Redesigning an antibody against a DUF5133 protein

The target is a DUF5133 domain-containing protein from Streptomycetaceae: MLMAHPVVLKNLIAQYEALCVLHAEEGSETVRQRMDDVAYTLCVSTGTRDLDTALAAARQQLPGARPEDGSLLTA

The starting binder is an antibody Fv: VH: QVQLVQSGAEVKKPGASVKVSCKAFGYTFTIHFMHWVRQAPGQGLEWVGWIFPERGNTRYAQKFQGRVTMTRDTSISTAYMELSRLRSDDTAVYYCARDYGPFRRDLDSWGQGTMVTVSS VL: DIQMTQSPSSVSASVGDRVTIACQASQYIDNNLNWYQQRPGKAPQLLIYAADNLQSGVPSRFSGSGSGTDFTLTINSLQPEDFATYYCQQSRRPPLTFGGGTKLEIK

The two are predicted to dock like this:
Amino acid sequence: MLMAHPVVLKNLIAQYEALCVLHAEEGSETVRQRMDDVAYTLCVSTGTRDLDTALAAARQQLPGARPEDGSLLTA
Amino acid sequence: QVQLVQSGAEVKKPGASVKVSCKAFGYTFTIHFMHWVRQAPGQGLEWVGWIFPERGNTRYAQKFQGRVTMTRDTSISTAYMELSRLRSDDTAVYYCARDYGPFRRDLDSWGQGTMVTVSS
Amino acid sequence: DIQMTQSPSSVSASVGDRVTIACQASQYIDNNLNWYQQRPGKAPQLLIYAADNLQSGVPSRFSGSGSGTDFTLTINSLQPEDFATYYCQQSRRPPLTFGGGTKLEIK
């Protein structure tokens, strides 16, 4: 599985997150389309089939990535 | 299975503050907006605001601006709502609710509610 | 802000009846309209999203229709568990706003 360079993944994640906030405020179809495009690019760039998996995979490639002992699993 | 578990009921005097917690289970906490909605006894639902946990961005309904603060701790998947300068008409059940996602904006999972009573 | 006007405020009906609840937005919201059911003492539950899509696990006797500003929730053949309060809610843009609710009571 080929994955894009960490700098590319970092930029895609940041772009996606910014679009989520913008869409929540405006609700415009143009922003929604941009979100769809970035979500697709994240999937292709990580070799994954869905956005949640793509984001997880991309974040694992970034500096400071954490092992899957994960803060999200602390209950 | 998505679950939101809120902190217990609070009794406060006018002028005090309250902080309600909402711990999330069963999904990736950081990428779903978390909403807070309140309901006074016998009344309808009122949106208080939201937080996007990944970035910490918030939006509050105008009537709460300046009195409400929404925060989160992503390390324990927990959202918080703090309401200050409490008055008797803040008596309500406060719900946290998960936004389904950025492509479908609906509140598909709700916490059990936290009763906040403001009385002298 | 987008105001949501819901009618009627209450309805008395019998098991087996067909009930229709209306919701009107003060501005165009396309299909950004959700319906919630709240049983006494319980948190609200999502019934319908994007005007006419049934949430997973919701019985097919519930349906939604409408777009733009006028929306309808229909319950065919009421069951005892359907006696609750129903809220519409717009998700077009903040502040997110709810209708005033419709209390459905047994006759």

The site is mostly helical, with a nonpolar patch (C20, V21, A24, M35) among charged residues such as E17, E25, D52 and R59. Target residues have no prefix, while H: and L: mark the antibody's heavy and light chains, each numbered sequentially. All structures and outcomes here are computed, and none comes from an experiment.

What happens to the starting design with H:F29K, H:W50N and H:F103W? H:F29 has no stable contact, H:W50 rests on A24, and H:F103 lies against Y16, R32, M35 and D36. The trial ranks worse. In a shifted pose, H:K29 reaches D52 and H:W103 hydrogen-bonds to Y16, but these gains may not offset the packing lost at A24 and E25.

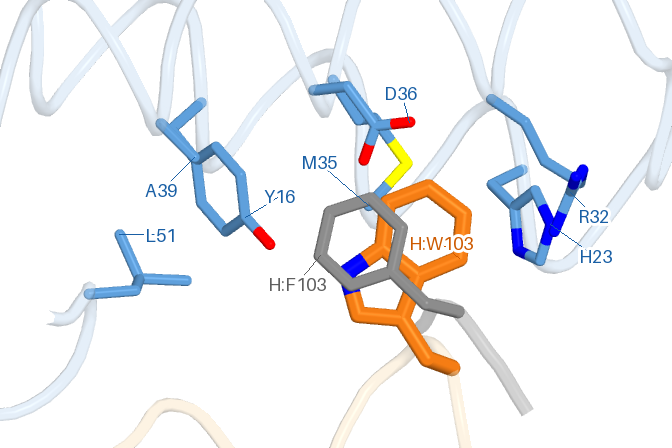
H:F103W is shown near Y16, R32 and M35, with the old side chain gray, the new one orange and target residues blue. Each close-up shows one of several predicted models, with close polar atoms joined by dashes; a bond that most other predictions lack is treated as absent in the text.

How do H:F33P and H:N57I fare? H:F33 covers C20, V21 and A24, and H:N57 touches V21. The pair is predicted to diminish binding sharply. No reliable pose emerges, perhaps because proline cannot cover the nonpolar patch as an aromatic ring does.

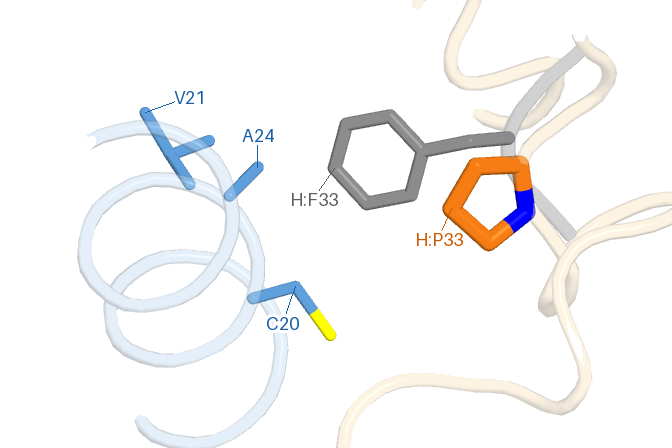
H:F33P is shown beside C20, V21 and A24.

What about H:F29T, H:F52D and H:R59Y? H:F29 lacks a partner, H:F52 lies on E17 and V21, and H:R59 forms a salt bridge with E25. This trial is far inferior by the score. Its placement is uncertain, but adding an acid and removing a base plausibly suits these glutamates poorly.

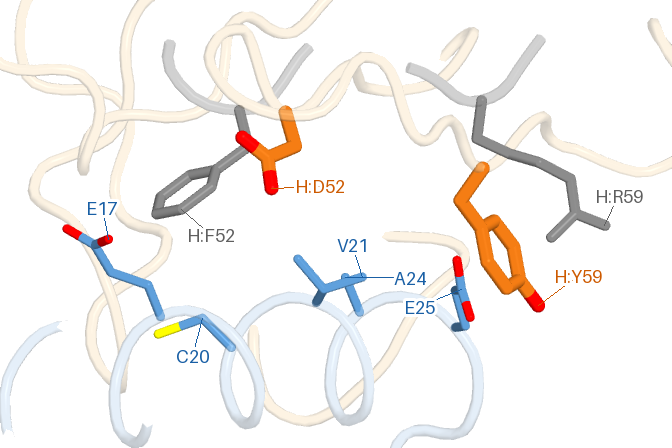
H:F52D and H:R59Y appear with E17, V21 and E25.

What do H:E54Y and L:R92Y do? H:E54 sits against the like-charged E17, and L:R92 hydrogen-bonds to the backbone of E26 and G27. They are expected to reduce affinity greatly. With no dependable pose, the cause is unclear.

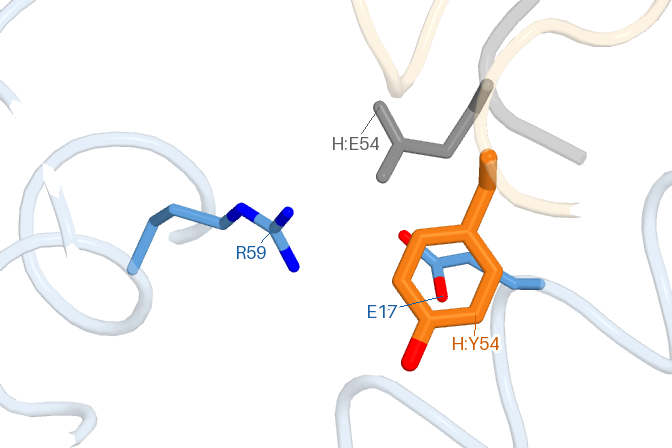
H:E54Y is drawn with E17 and R59.

What follows from H:R55Y and L:R93K? H:R55 forms a salt bridge with E17, while L:R93 only grazes E25. The design ranks far worse and cannot be placed reliably. Losing the charge partner of E17 seems a likelier cause than the conservative light-chain substitution.

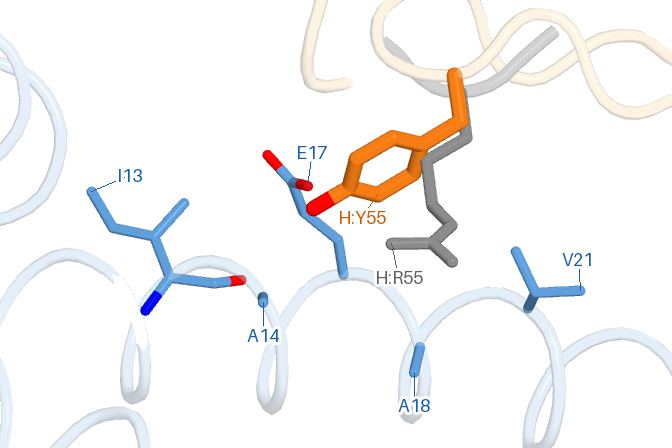
H:R55Y is laid onto the earlier pose, near A14, E17 and A18.

How does the design respond to H:P102E, H:R105G and L:P94I? H:P102 contacts C20, H23 and M35, H:R105 touches A24, and L:P94 touches E25. Predicted binding diminishes steeply, and the pose is unresolved. A charge beside the nonpolar patch and a more flexible CDR-H3 could both contribute.

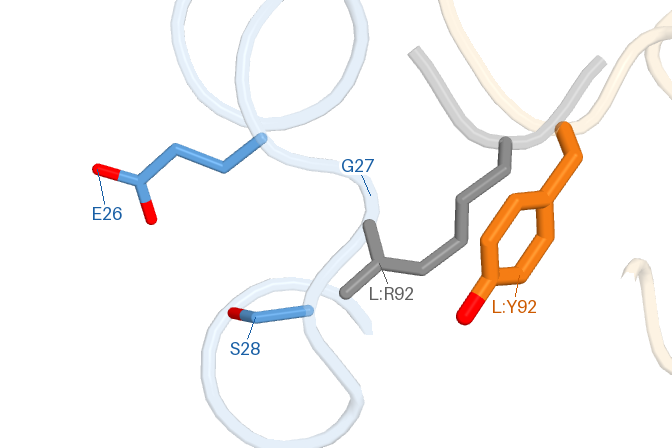
L:R92Y is shown beside E26, G27 and S28.

That light-chain substitution belongs to the trial run just before the one above: what comes of H:T28V with L:R92Y? H:T28 makes no lasting contact, and L:R92 holds the E26 and G27 backbone. The pair is inferior by the score. The pose moves, H:V28 skims R59, and L:Y92 finds no partner, suggesting that tyrosine cannot replace a long, flexible hydrogen-bond donor here.

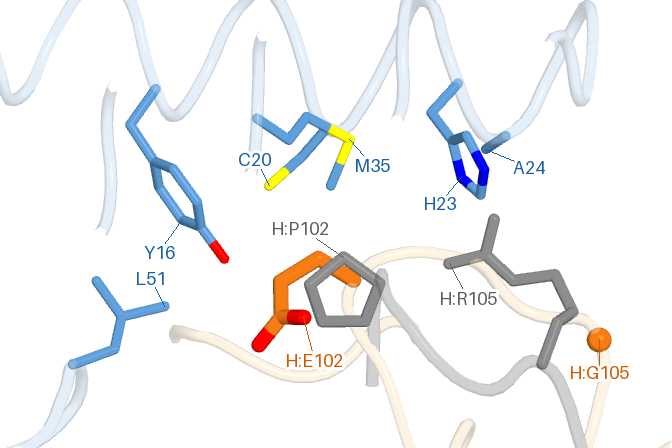
H:P102E and H:R105G are laid onto the earlier pose, near C20, A24 and M35.

What is the effect of H:I31N and L:P94W? H:I31 leans on L55, and L:P94 on E25. The trial ranks far worse and yields no trustworthy pose. Tryptophan may be too bulky beside E25, though neither substitution is tested alone.

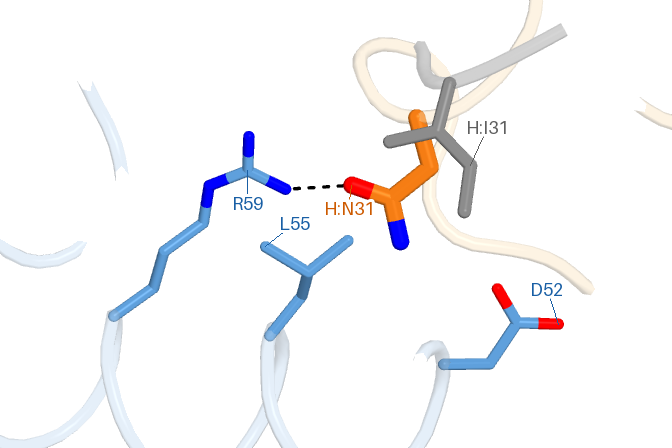
H:I31N appears with D52, L55 and R59.

How do H:I31E, H:N57F and H:P102I compare with the running best, still the starting design? H:I31 touches L55, H:N57 touches V21, and H:P102 fits against C20, H23 and M35. Expected affinity is much reduced. No pose is convincing, and larger side chains at H:57 and H:102 might crowd the helix.

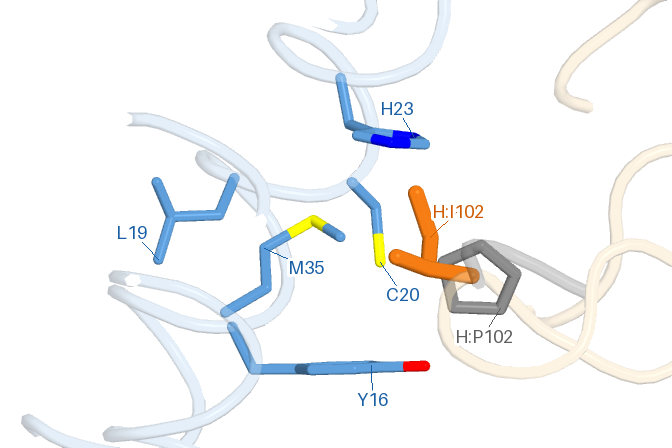
H:P102I is shown among Y16, C20, H23 and M35.

What do H:H32R and H:F52Y bring? H:H32 has no stable contact, and H:F52 lies on E17 and V21. They are predicted to boost binding, and both enter the running best. H:R32 forms a salt bridge with D52, H:Y52 extends its packing to C20, and H:I31 now touches D52. The charge pair, the broader packing or both may be responsible.

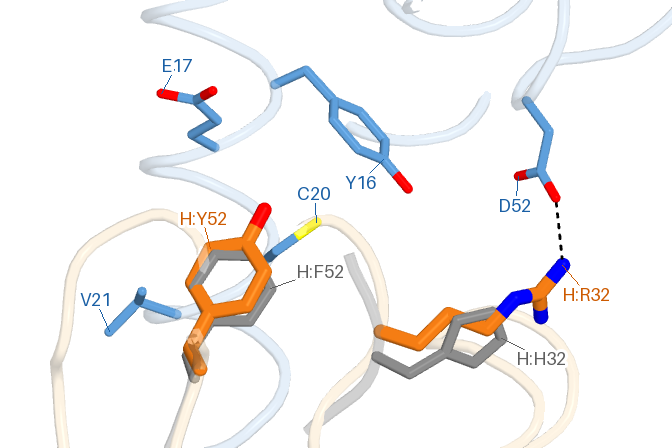
H:F52Y and H:H32R are drawn with E17, C20, V21 and D52.

What if H:Y52F, H:N57T and H:P102F come next? H:Y52 spans E17, C20 and V21, H:N57 touches V21, and H:P102 contacts H23 and M35. The result is far inferior by the score, with no credible pose. Every trial replacing H:P102 loses the pose, which suggests that its compact, rigid ring matters, although it never changes alone.

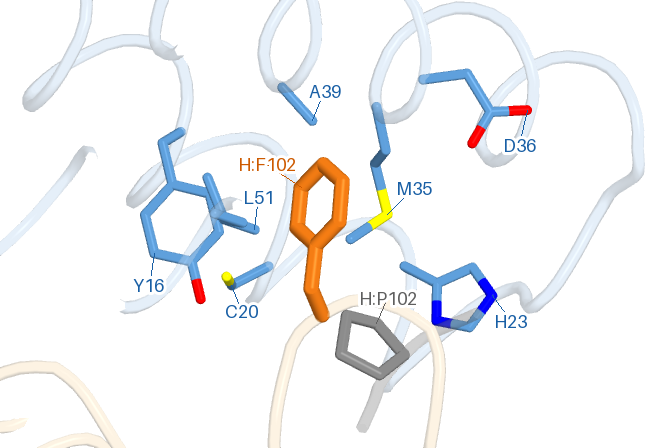
H:P102F appears among Y16, C20, H23 and M35.

Where do H:E54S and H:D106V lead? In the running best, H:E54 lies near E17 and forms a salt bridge with R59, while H:D106 has no steady target partner. The design ranks far worse. H:S54 hydrogen-bonds to E17 and H:R105 to the H23 and A24 backbone, but H:R55 loses its salt bridge and L:R92 its bond to E26. H:D106 may help organize CDR-H3.

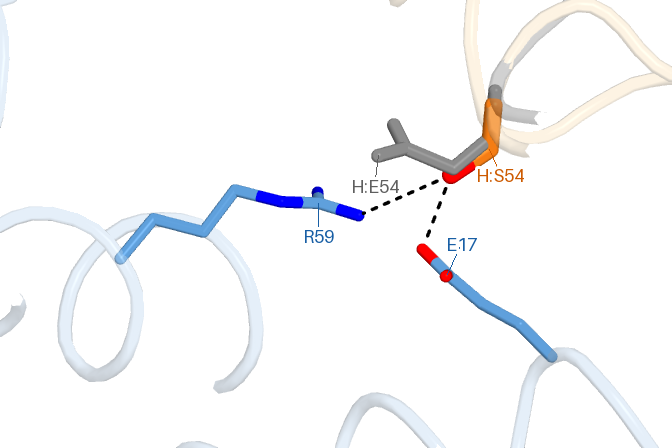
H:E54S is shown with E17 and R59.

How do H:Y27K, H:R105Q and L:P94I perform? H:Y27 makes a backbone hydrogen bond to S71, H:R105 rests on H23, and L:P94 on E25. They are expected to reduce affinity severely. H:K27 brushes L72 and L73, H:Q105 meets A24, and L:I94 gains a backbone bond with E25. The pose shifts, however, and the loss of the H:R55 salt bridge and of packing at C20 and D52 probably costs more.

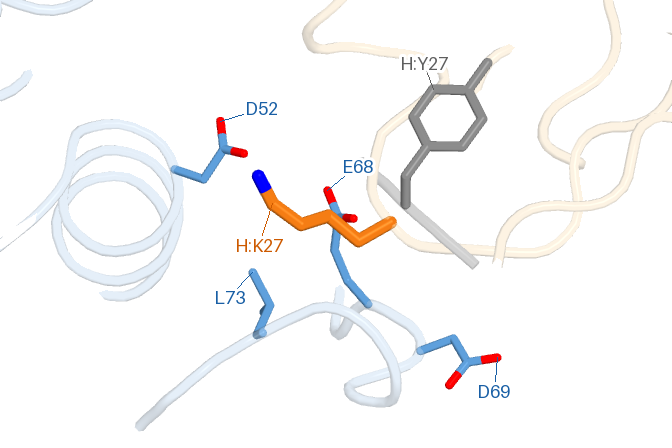
H:Y27K is shown near E68, D69 and L73, with the old binder laid onto the new pose.

What happens when H:E54S is joined by H:N57T and L:R92K? H:E54 contacts E17 and R59, H:N57 touches V21, and L:R92 bonds to E26 and G27. This trial is superior by the score, and all three substitutions are carried forward. H:S54 hydrogen-bonds to E17 and R59, H:T57 keeps V21, and L:K92 keeps G27, while H:F33 gains packing on V21 and L:P94 on A24. Relief of repulsion from E17 is a plausible benefit, which casts suspicion on H:D106V in the earlier serine trial.

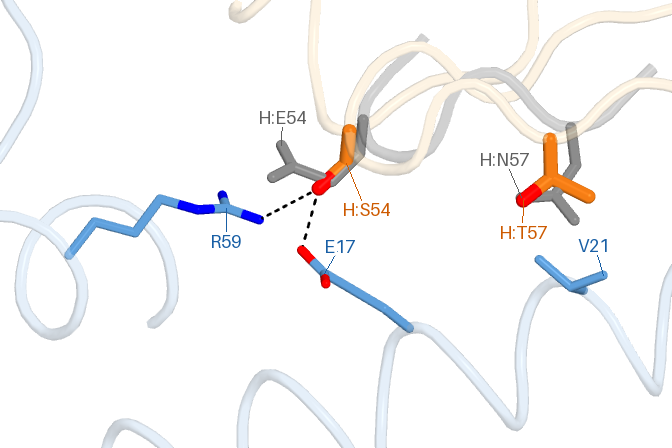
H:E54S and H:N57T appear with E17, V21 and R59.

What do two aspartates, H:I31D and L:N32D, change? H:I31 lies against D52 and L55, and L:N32 has no lasting contact. The design ranks better and becomes the running best. H:D31 forms a salt bridge with R59, which may outweigh its closeness to D52 and the loss of hydrogen bonds from H:S54 to R59 and H:R55 to A14. L:D32 gains no partner, so its role is unexplained.

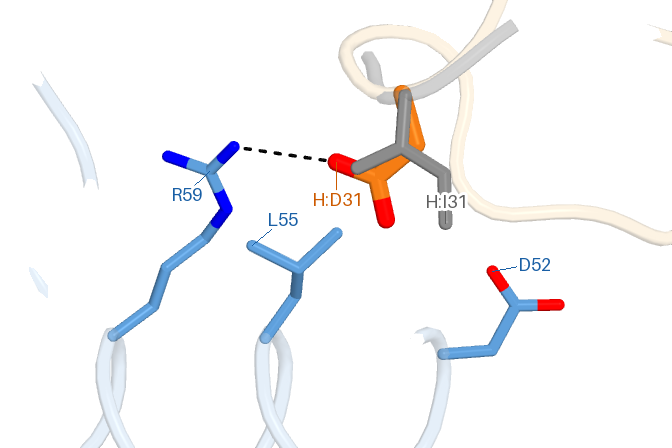
H:I31D is drawn beside D52, L55 and R59.

And what of H:D31E, H:R32H and L:P94S? H:D31 pairs with R59, H:R32 pairs with D52, and L:P94 rests on A24 and E25. The trial ranks about level, so the running best stands. H:E31 keeps the R59 bridge and reaches L55, and L:S94 hydrogen-bonds to the A24 and E25 backbone. These gains may balance the lost bridge to D52.

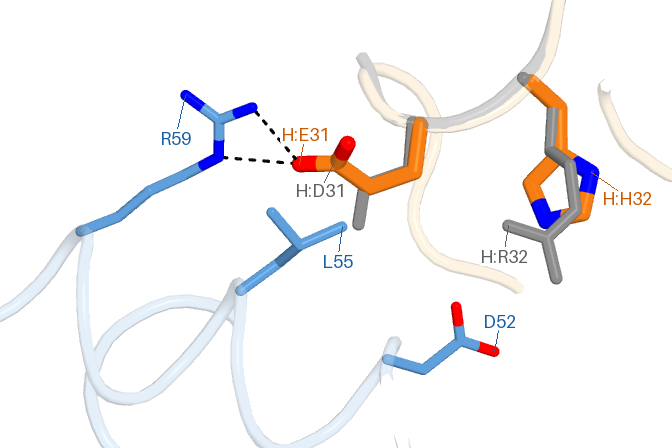
H:D31E and H:R32H are shown with D52, L55 and R59.

The best design overall ranks far better than the start and carries H:I31D, H:H32R, H:F52Y, H:E54S, H:N57T, L:N32D and L:R92K: VH: QVQLVQSGAEVKKPGASVKVSCKAFGYTFTDRFMHWVRQAPGQGLEWVGWIYPSRGTTRYAQKFQGRVTMTRDTSISTAYMELSRLRSDDTAVYYCARDYGPFRRDLDSWGQGTMVTVSS VL: DIQMTQSPSSVSASVGDRVTIACQASQYIDNDLNWYQQRPGKAPQLLIYAADNLQSGVPSRFSGSGSGTDFTLTINSLQPEDFATYYCQQSKRPPLTFGGGTKLEIK

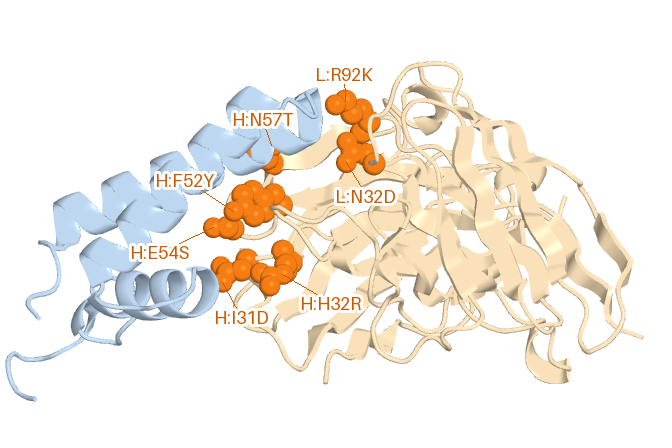
The whole final complex has the target in pale blue, the binder in pale orange and the changed side chains as orange spheres.

What does this target want from a binder? The predictions favor aromatic rings at H:33, H:50 and H:52 over C20, V21 and A24, with H:P102 and H:F103 against M35. Around that core they favor matched charges: H:R55 for E17, H:R59 for E25, H:R32 for D52 and an acid at H:31 for R59. Small neutral polar residues suit H:54 and H:57, and a long basic one at L:92 reaches the G27 backbone.

The predictions argue against replacing H:P102 or H:D106, stripping the core rings, removing the arginines that face glutamates, and putting bulky aromatics at L:92 or L:94. Because the substitutions always come in groups, each of these preferences remains an inference.